Interviewer: The target is L-2-amino-thiazoline-4-carboxylic acid hydrolase from Streptoalloteichus hindustanus, and the binder is a nanobody.
Target sequence: MAEDTPDPVPTAIRHATERLRRYHRLRALHGASHARELMVREETANQAATLGPLLGADTLATGFARAVPILASLGLVVDFVDVSTGDEDAALELMITCTCLRAAEELGAAEREPVLCDVELAAACRALPVLSAQVLARQTDGRPCCVFRYARRRDANPGVASDPAVDGTHSDQGRGDHDE
Starting nanobody sequence: QVQLQESGGGLVQAGGSLRLSCAASGGTSSIIAIGWFRQAPGKEREFVAASIGPRGYPYYADSVRGRFTISRDNAKNTVYLEMNSLKPEDTAVYYCAARRYGGGFSFAPGAFDFWGQGTQVTVSS

Predicted starting complex, target first:
Amino acid sequence: MAEDTPDPVPTAIRHATERLRRYHRLRALHGASHARELMVREETANQAATLGPLLGADTLATGFARAVPILASLGLVVDFVDVSTGDEDAALELMITCTCLRAAEELGAAEREPVLCDVELAAACRALPVLSAQVLARQTDGRPCCVFRYARRRDANPGVASDPAVDGTHSDQGRGDHDE
Amino acid sequence: QVQLQESGGGLVQAGGSLRLSCAASGGTSSIIAIGWFRQAPGKEREFVAASIGPRGYPYYADSVRGRFTISRDNAKNTVYLEMNSLKPEDTAVYYCAARRYGGGFSFAPGAFDFWGQGTQVTVSS
């Protein structure tokens, strides 16, 4: 029995492929910076809706881990590791399924720009200002998996009011592979 | 501190198989990758395979992909390397290594924090 039909493309990859195709159209019309900004604005509400409820857990790692079965059902292989310190509640996302690379493969594109992940991280932080996010590793740079770090401040004293916003240039931060 | 103990090395004919084990103990909850490097005489240590994250996703160097299989038994805190279709060029001391979160995520030897003592694998032609 010869190989019959290829396995169907996972839902998350089909969605990523359409988003990458849209990015290429917008980039051609407006340039990369404007294309990214338009896509961040479009994605912000989705990030608020999908990630916002997960922030209700005691730690980011616990909350984000609740999404693992849903993400798996969509074809994403991902894991979360608690890396909290005394001052920060922090989690690593270990993304084995790089949507940028898989979408580029589906489109036959030579470019391996990490735009989809960058848009999602920027949108998440815009939607949920308590979060910071940074890229520690990318598969588009040849690393074994993508690694993203999410963090929020722990409230050290009940009743102490404000947390200063931490500005991360999340989409460009850690582009180099020299973070060790 | 994390402690790593290898076993299972030895002498085997080309085309044969060996299974290496690496038992981890100590503060292993902070480990985000554990795997294997090897060093042939006069050469630099090179990456072989790793088990990534709590769910143990396998990642392989190109030179061993398809011939070696890495797996994990979380109940025993043990990582296994099944080496099949061995070639003389696989002859080396094999080291178990583990790393914590600590910045960039690479599989260069300098990125790994804990090392075993090594076990010799010799593949005769």
């Amino acid at each position: 029995m010869a190989e019959d039909t290829p396995d169907p493309v996972p839902t998350a990859i089909r969605h990523a492929t359409e988003r990458l195709r849209r990015y290429h159209r917008l980039r051609a019309l407006h340039g990369a910076s404007h294309a990214r900004e338009l896509m961040v604005r479009e994605e912000t509400a989705n990030q608020a809706a999908t990630l916002g409820p997960l922030l209700g857990a005691d730690t980011l790692a616990t909350g984000f881990a609740r999404a693992v079965p849903i993400l798996a059902s969509l074809g994403l292989v991902v894991d979360f590791v608690d890396v909290s310190t005394g001052d920060e509640d922090a989690a690593l996302e270990l993304m084995i399924t790089c949507t940028c690379l898989r979408a580029a493969e589906e489109l036959g594109a030579a470019e391996r720009e990490p735009v989809l992940c960058d848009v999602e991280l920027a949108a998440a932080c815009r939607a949920l200002p308590v979060l910071s996010a940074q890229v520690l590793a990318r598969q588009t740079d040849g690393r074994p998996c993508c690694v993203f770090r999410y963090a929020r401040r722990r409230d050290a004293n009940p009743g102490v009011a404000s947390d200063p916003a931490v500005d991360g240039t999340h989409s460009d931060q850690g582009r180099g592979d020299h973070d060790e | 501190q994390v402690q790593l103990q290898e076993s299972g090395g030895g002498l085997v004919q080309a085309g044969g198989s060996l299974r290496l084990s690496c038992a981890a103990s100590g503060g292993t909850s902070s480990i985000i990758a554990i795997g294997w490097f090897r060093q042939a005489p006069g050469k630099e240590r090179e990456f072989v395979a790793a088990s990534i994250g709590p769910r143990g996703y396998p990642y392989y160097a190109d030179s061993v992909r398809g011939r070696f299989t890495i797996s994990r038994d979380n109940a025993k805190n043990t990582v296994y390397l099944e080496m099949n279709s061995l070639k003389p060029e696989d002859t080396a001391v094999y080291y178990c290594a583990a790393r914590r979160y600590g910045g960039g995520f690479s599989f260069a030897p300098g990125a790994f924090d804990f090392w075993g003592q090594g076990t010799q694998v010799t593949v005769s032609s």
Every structure and every binding effect discussed here is a computer prediction, not a measurement. Does P54D render the binder less effective at binding the target?

Designer: Yes, much less effective, by prediction, so the starting design remains the current lead. Numbers simply count along the chain. P54 sits in CDR2, against the target's D79 and V81. With D54, the model finds no docking it trusts. A likely reason is charge: the mutation puts an acid where the target already has one, D79.

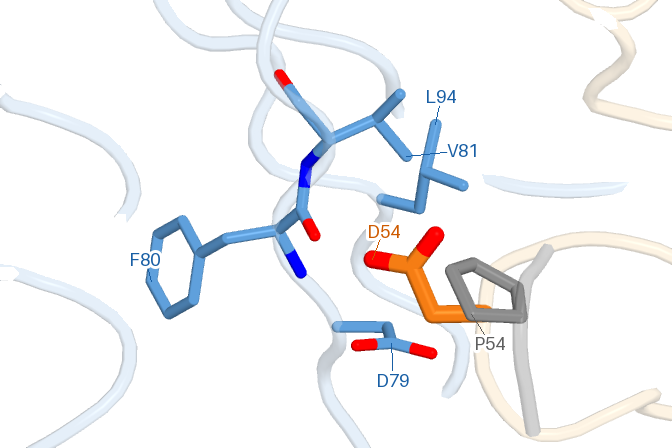
P54D, with the old side chain in gray, the new one in orange and the target's D79, F80, V81 and L94 in blue, the mutant being laid onto the earlier pose. These views use one predicted model apiece and draw its polar contacts as dashes; the text goes by what most predictions agree on, which may be fewer bonds.

Interviewer: Next, a triple mutant in CDR2: I52V, P54I and Y59L. Does it gain or lose affinity compared with the current lead?

Designer: It loses affinity, and the predicted drop is large; the lead is unchanged. In the lead, I52 rests on the target's I96, P54 on D79 and V81, and Y59 on P144. The triple mutant has no reliable predicted pose, so there are no new contacts to read. All three replacements are still hydrophobic, which suggests that greasiness alone is not enough here. Which mutation does the damage can't be told.

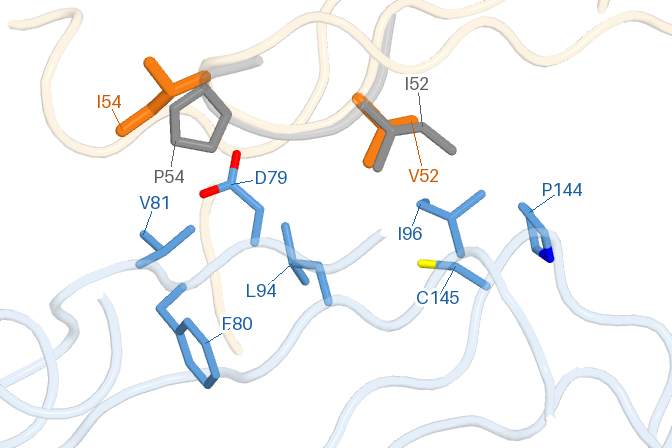
P54I and I52V, laid onto the earlier pose, near the target's D79, F80, V81, L94, I96, P144 and C145.

Interviewer: Is the combination of P54F, Y57I and G104P a favourable change for binding the target?

Designer: No, it is predicted to be strongly unfavourable, and the lead stays. P54 has the contacts I described, Y57 lies in CDR2 against the target's V77 and I96, and G104, in CDR3, only grazes L136 and R143. Again the model can't place the mutant with confidence. The changes swap a compact proline for a bulky ring, remove the ring at 57 and stiffen a glycine. Any of these might be to blame, and the mutant doesn't separate them.

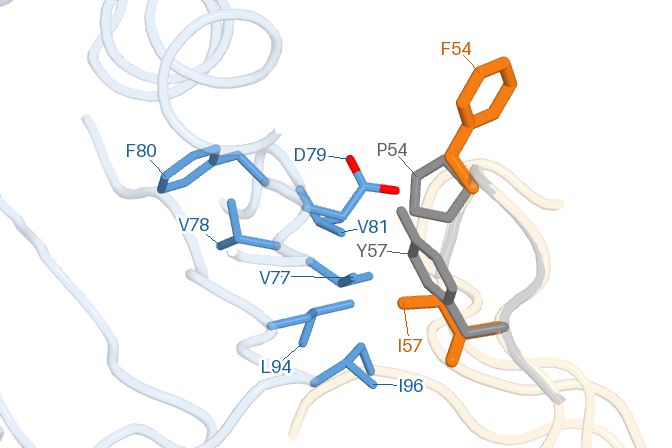
Y57I and P54F, laid onto the earlier pose, near the target's V77, V78, D79, F80, V81, L94 and I96.

Interviewer: What is the consequence of F105R for target engagement?

Designer: Much weaker engagement, according to the prediction, so the lead holds. F105 is a CDR3 residue whose ring covers the target's P144, C145 and V147. With arginine there, no dependable pose emerges. The probable reason is that a charged side chain is a poor replacement for a greasy ring on a largely nonpolar patch.

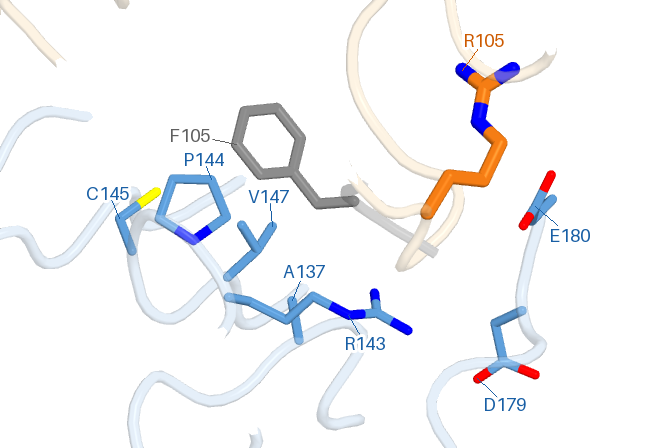
F105R, laid onto the earlier pose, near the target's A137, R143, P144, C145, V147, D179 and E180.

Interviewer: Does S106W, the next residue along CDR3, render the binder less effective?

Designer: No; it is predicted to be about equally effective, and the lead is kept. S106 touches only the target's R143. W106 keeps that contact and adds P144, C145 and V147. But the pose shifts: Y101 loses V83, and F105 loses C145 and V147. My inference is that the large new ring takes over surface its neighbours were using, so gains and losses roughly cancel.

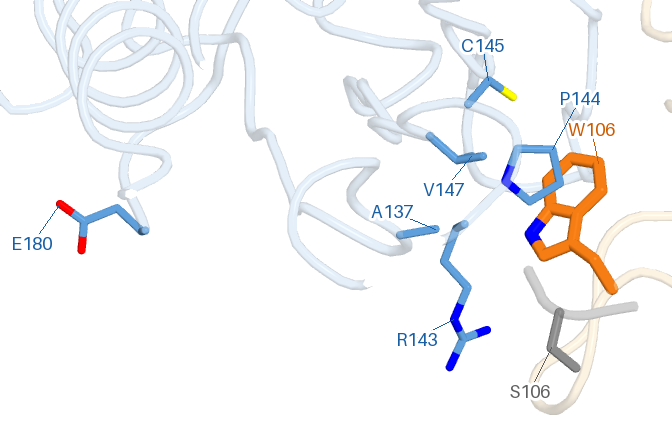
S106W near the target's A137, R143, P144, C145, V147 and E180.

Interviewer: Does G104D gain or lose affinity compared with the current lead?

Designer: It gains affinity, and the predicted improvement is large, so G104D becomes the current lead. G104 has no side chain to offer and barely meets the target's L136 and R143. D104 forms a salt bridge with R143, and nearby F105 now also reaches A137. The opposite charges of D104 and R143 are the likeliest explanation.

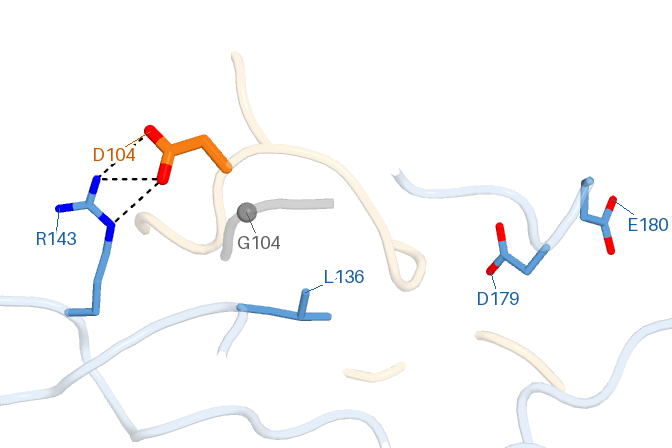
G104D near the target's L136, R143, D179 and E180.

Interviewer: On that new lead, is the combination of I32F, G102E and S106W favourable?

Designer: Yes, it is predicted to be favourable, and all three mutations are carried forward. In CDR1, I32 touches V81, while F32 reaches the target's L94 and C145. W106 rests on G142 and R143, where S106 had only R143. Position 102, in CDR3, has no steady contact before or after. Elsewhere, Y101 gains V81 and L94, and the side chain of Y57 hydrogen-bonds to the backbone of V78. In exchange, I52 loses I96, and R55 loses V68 and its backbone hydrogen bond to D79. More aromatic surface on a greasy patch may explain the gain, but no single mutation can be credited.

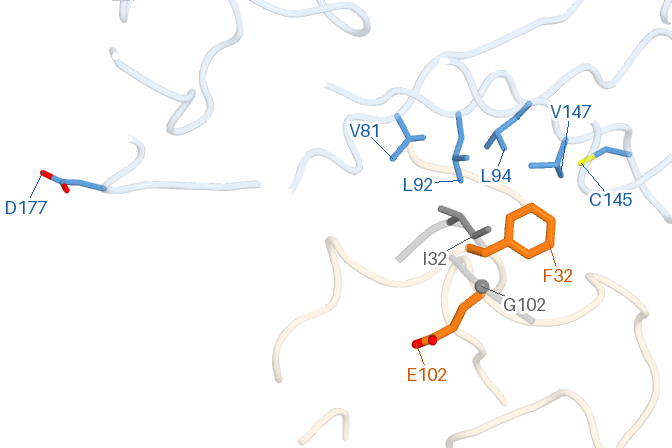
I32F and G102E near the target's V81, L92, L94, C145, V147 and D177.

Interviewer: What is the consequence of Y101T, in CDR3, for target engagement?

Designer: Much weaker engagement is expected, and the lead stays as it was. Y101 lies across the target's V81, L92 and L94. T101 meets only V83 and L92, and the pose shifts. R55 recovers its contacts with V68 and D79, and F32 picks up V147, but Y57 loses its bond to V78 and D104 its backbone hydrogen bond to R143. Threonine is probably too small, and lacks the ring, to cover these hydrophobic residues.

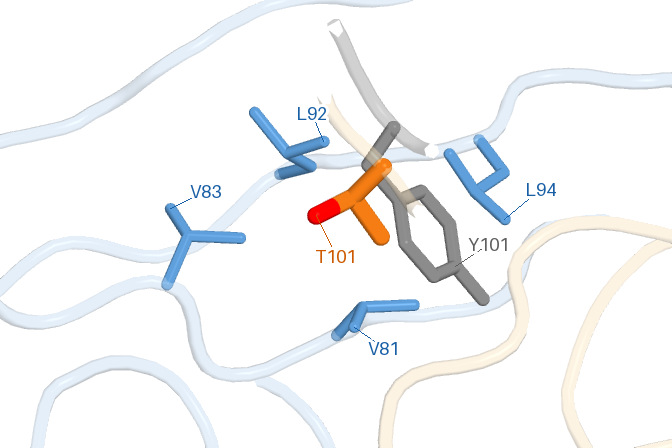
Y101T near the target's V81, V83, L92 and L94.

Interviewer: P54D again, this time on the current lead. Does it render the binder less effective?

Designer: Yes, less effective, by prediction, though the drop is smaller than it was on the starting design. The lead is kept. This time there is a pose to inspect: P54's packing on D79 and V81 gives way to an aspartate close to D79, and Y57 loses its hydrogen bond to V78. Repulsion between two negative charges is the natural reading.

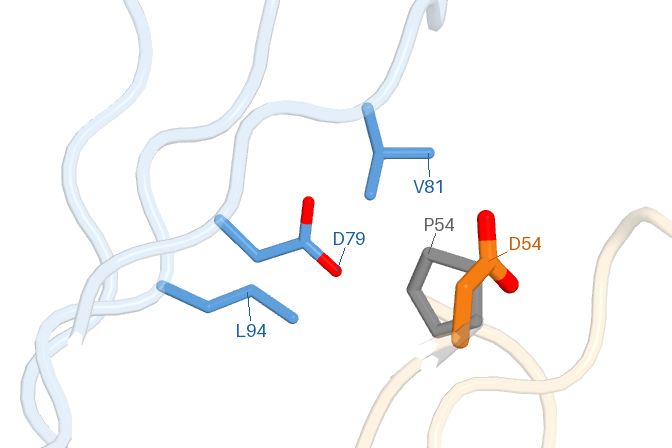
P54D on the newer lead, near the target's D79, V81 and L94.

Interviewer: Does Y59M gain or lose affinity compared with the lead?

Designer: It loses affinity, with a large predicted drop, so Y59 stays. Both Y59 and M59 lie on the target's P144, so the listed contact survives. The pose shifts, though: Y57 loses its bond to V78, while R55 regains its backbone hydrogen bond to D79. Perhaps a flat aromatic ring suits the proline better than a flexible methionine, but the contacts alone don't account for so large a loss.

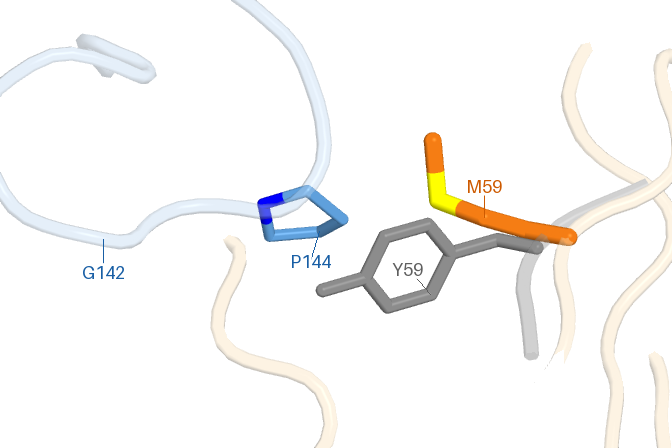
Y59M near the target's G142 and P144.

Interviewer: Is F105A a favourable change?

Designer: No, it is predicted to be highly unfavourable, and the lead is unchanged. F105 now packs on the target's L136, A137 and V147; A105 touches nothing steadily. The pose moves, F32 loses C145, and Y57 loses both V77 and its bond to V78. Y101 gains L136, and R55 regains V68 and D79, without making up the difference. The simplest inference is that alanine is too small to fill the space the ring leaves.

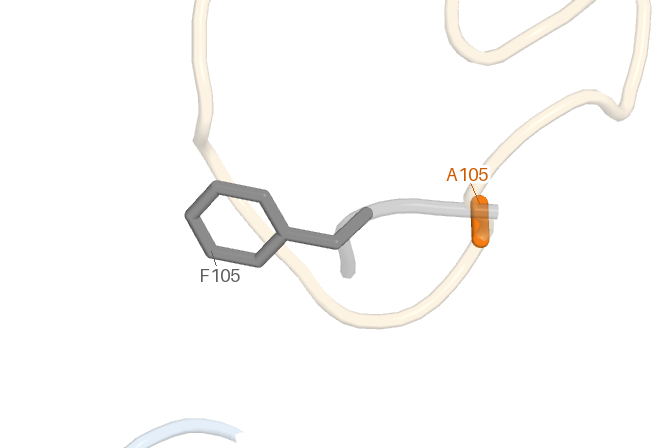
F105A, with the old binder laid onto the new pose and no target residue close enough to be drawn.

Interviewer: What does A108G, also in CDR3, do to target engagement?

Designer: Probably nothing much: the prediction is about level, and the lead is kept. Neither A108 nor G108 has a steady contact with the target, which fits the small effect. Y57 does lose its hydrogen bond to V78, so that bond, on its own, may not be worth much.

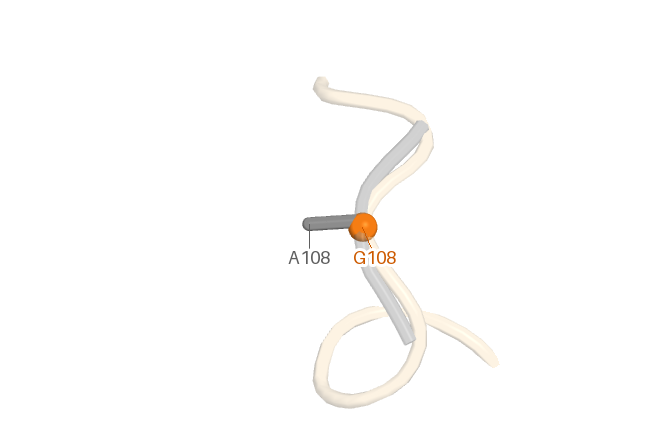
A108G, with no target residue close enough to be drawn.

Interviewer: Does combining P54D, Y101T and A108G render the binder less effective?

Designer: Yes, far less effective, by prediction, and the lead stands. P54 and Y101 have their usual places on D79 and V81, and on V81, L92 and L94, while A108 touches nothing steadily. The combined mutant yields no pose worth trusting. On this same lead, P54D and Y101T are each predicted to hurt alone while A108G is not, so the first two are the likelier culprits.

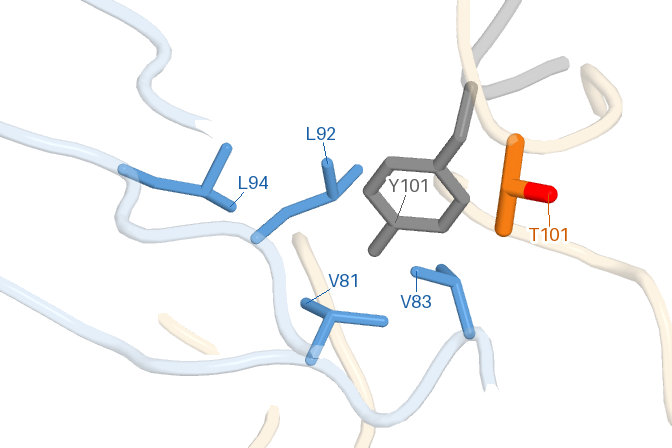
Y101T, from the triple mutant, near the target's V81, V83, L92 and L94.

Interviewer: Another CDR3 triple: Y101T, D104N and F107Y. Is affinity gained or lost?

Designer: Lost, with a large predicted drop, so the lead remains. Y101 covers its three hydrophobic residues, D104 makes a backbone hydrogen bond to R143, and F107 rests on P144. The model settles on no clear pose for the mutant. Y101T alone is already predicted to be very costly, and that may be enough. What D104N and F107Y add can't be judged.

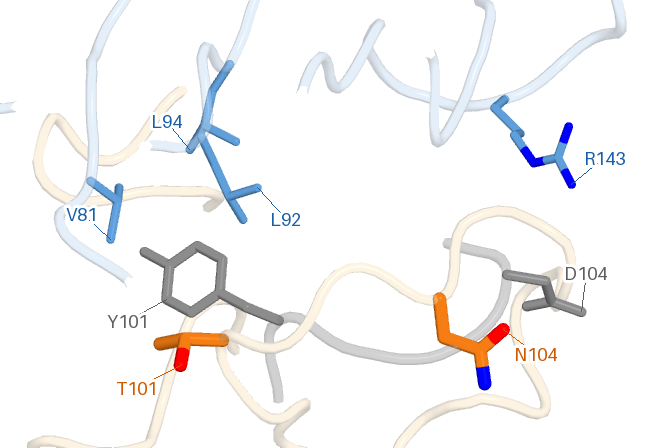
Y101T and D104N, laid onto the earlier pose, near the target's V81, L92, L94 and R143.

Interviewer: Are I52V, Y59M and F107L favourable together?

Designer: No, unfavourable, by prediction, and none is kept. I52 has only light contact with I96, P144 and C145, and V52 has none that lasts. M59 and L107 both stay on P144, as Y59 and F107 do. The pose shifts, F32 gains P144, and Y57 loses its bond to V78. Y59M is a plausible cause, since it hurts alone. Yet the triple falls less steeply than that single mutant, and the contacts don't say why.

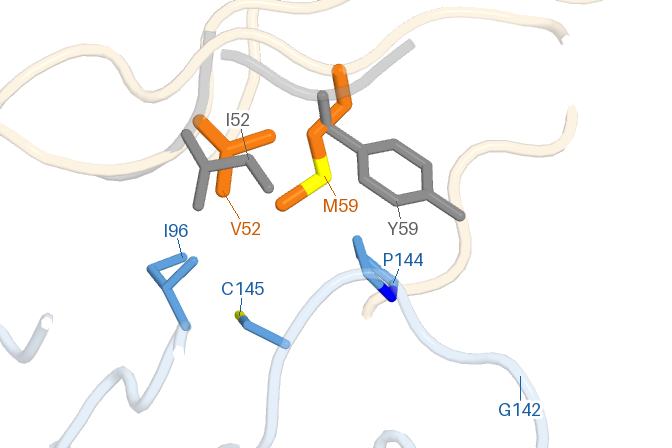
Y59M and I52V near the target's I96, G142, P144 and C145.

Interviewer: What is the consequence of D104Q for target engagement?

Designer: Probably weaker engagement, so D104 stays in the lead. D104's backbone hydrogen bond to R143 is gone, and Q104 only brushes that residue. Y101 also loses L94. Glutamine is polar but uncharged, so it can't offer the negative charge that suits an arginine, which is the likely reason.

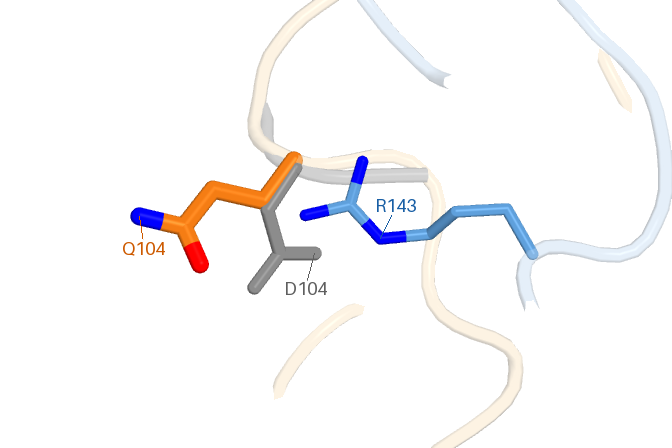
D104Q near the target's R143.

Interviewer: Does R99Q, at the start of CDR3, render the binder less effective?

Designer: No, more effective, by prediction, and R99Q joins the lead. Neither R99 nor Q99 touches the target steadily. The one recorded gain is elsewhere: I52 packs on I96 again. The benefit would have to be indirect, and the contacts don't show how it arises.

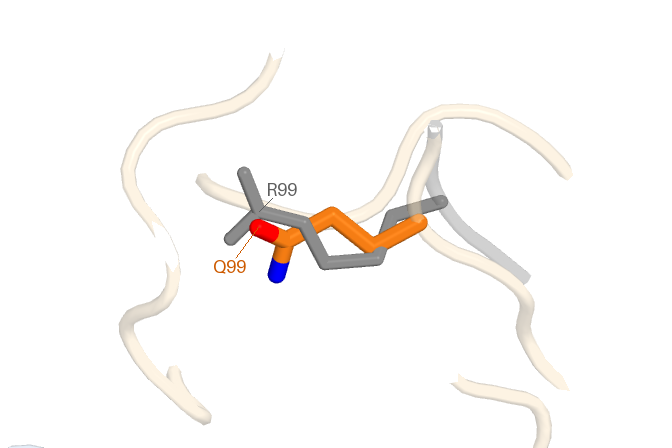
R99Q, with no target residue close enough to be drawn.

Interviewer: And F107L on this lead: does it gain or lose affinity?

Designer: Neither; predicted affinity is about the same, so F107 is retained. Both side chains rest on P144. In the mutant, F32 and I52 also reach P144, and W106 reaches D141, yet the prediction doesn't improve. Leucine seems greasy enough to stand in for phenylalanine here.

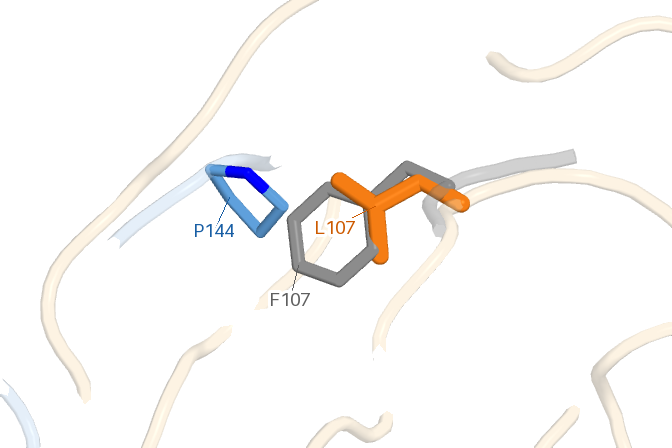
F107L near the target's P144.

Interviewer: So which design ends up best?

Designer: The one carrying I32F, R99Q, G102E, G104D and S106W, predicted to bind far better than the starting design.
Final nanobody sequence: QVQLQESGGGLVQAGGSLRLSCAASGGTSSIFAIGWFRQAPGKEREFVAASIGPRGYPYYADSVRGRFTISRDNAKNTVYLEMNSLKPEDTAVYYCAAQRYEGDFWFAPGAFDFWGQGTQVTVSS

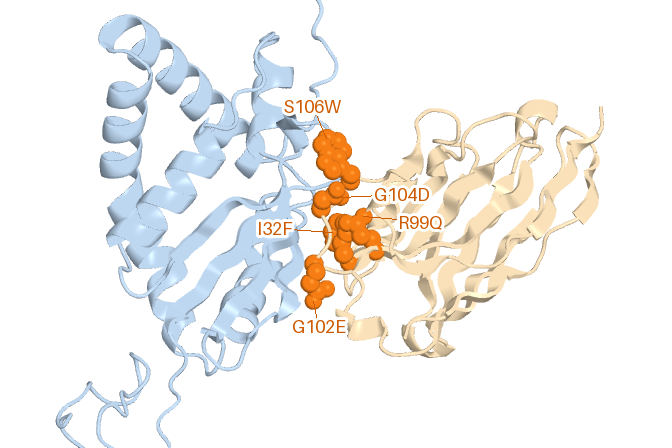
The whole final complex, with the target in pale blue, the nanobody in pale orange and the side chains that differ from the start as orange spheres.

Interviewer: What does this target want from a binder?

Designer: The predictions favor aromatic side chains over its hydrophobic surface. Y101 belongs on V81, L92 and L94, and threonine is too little there. F105 belongs on L136, A137 and V147, and both alanine and arginine fail. Y59 belongs on P144, where methionine falls short. Position 107 also meets P144, but takes phenylalanine or leucine equally well.

Charge matters at two places. Near R143, an acid at 104 is favored over glycine or glutamine. Near D79, avoid another acid: P54D is predicted to hurt on both leads, while R55 forms a salt bridge with D79 in the final model, though it is never varied.

Other lessons are looser. F32, E102 and W106 arrive together, so their shares are unknown, and S106W alone changes little on the starting design. I52 and Y57 meet I96, but their replacements are tried only in groups, as are isoleucine and phenylalanine at 54. And R99Q is a reminder that a residue with no steady contact can still shift the prediction.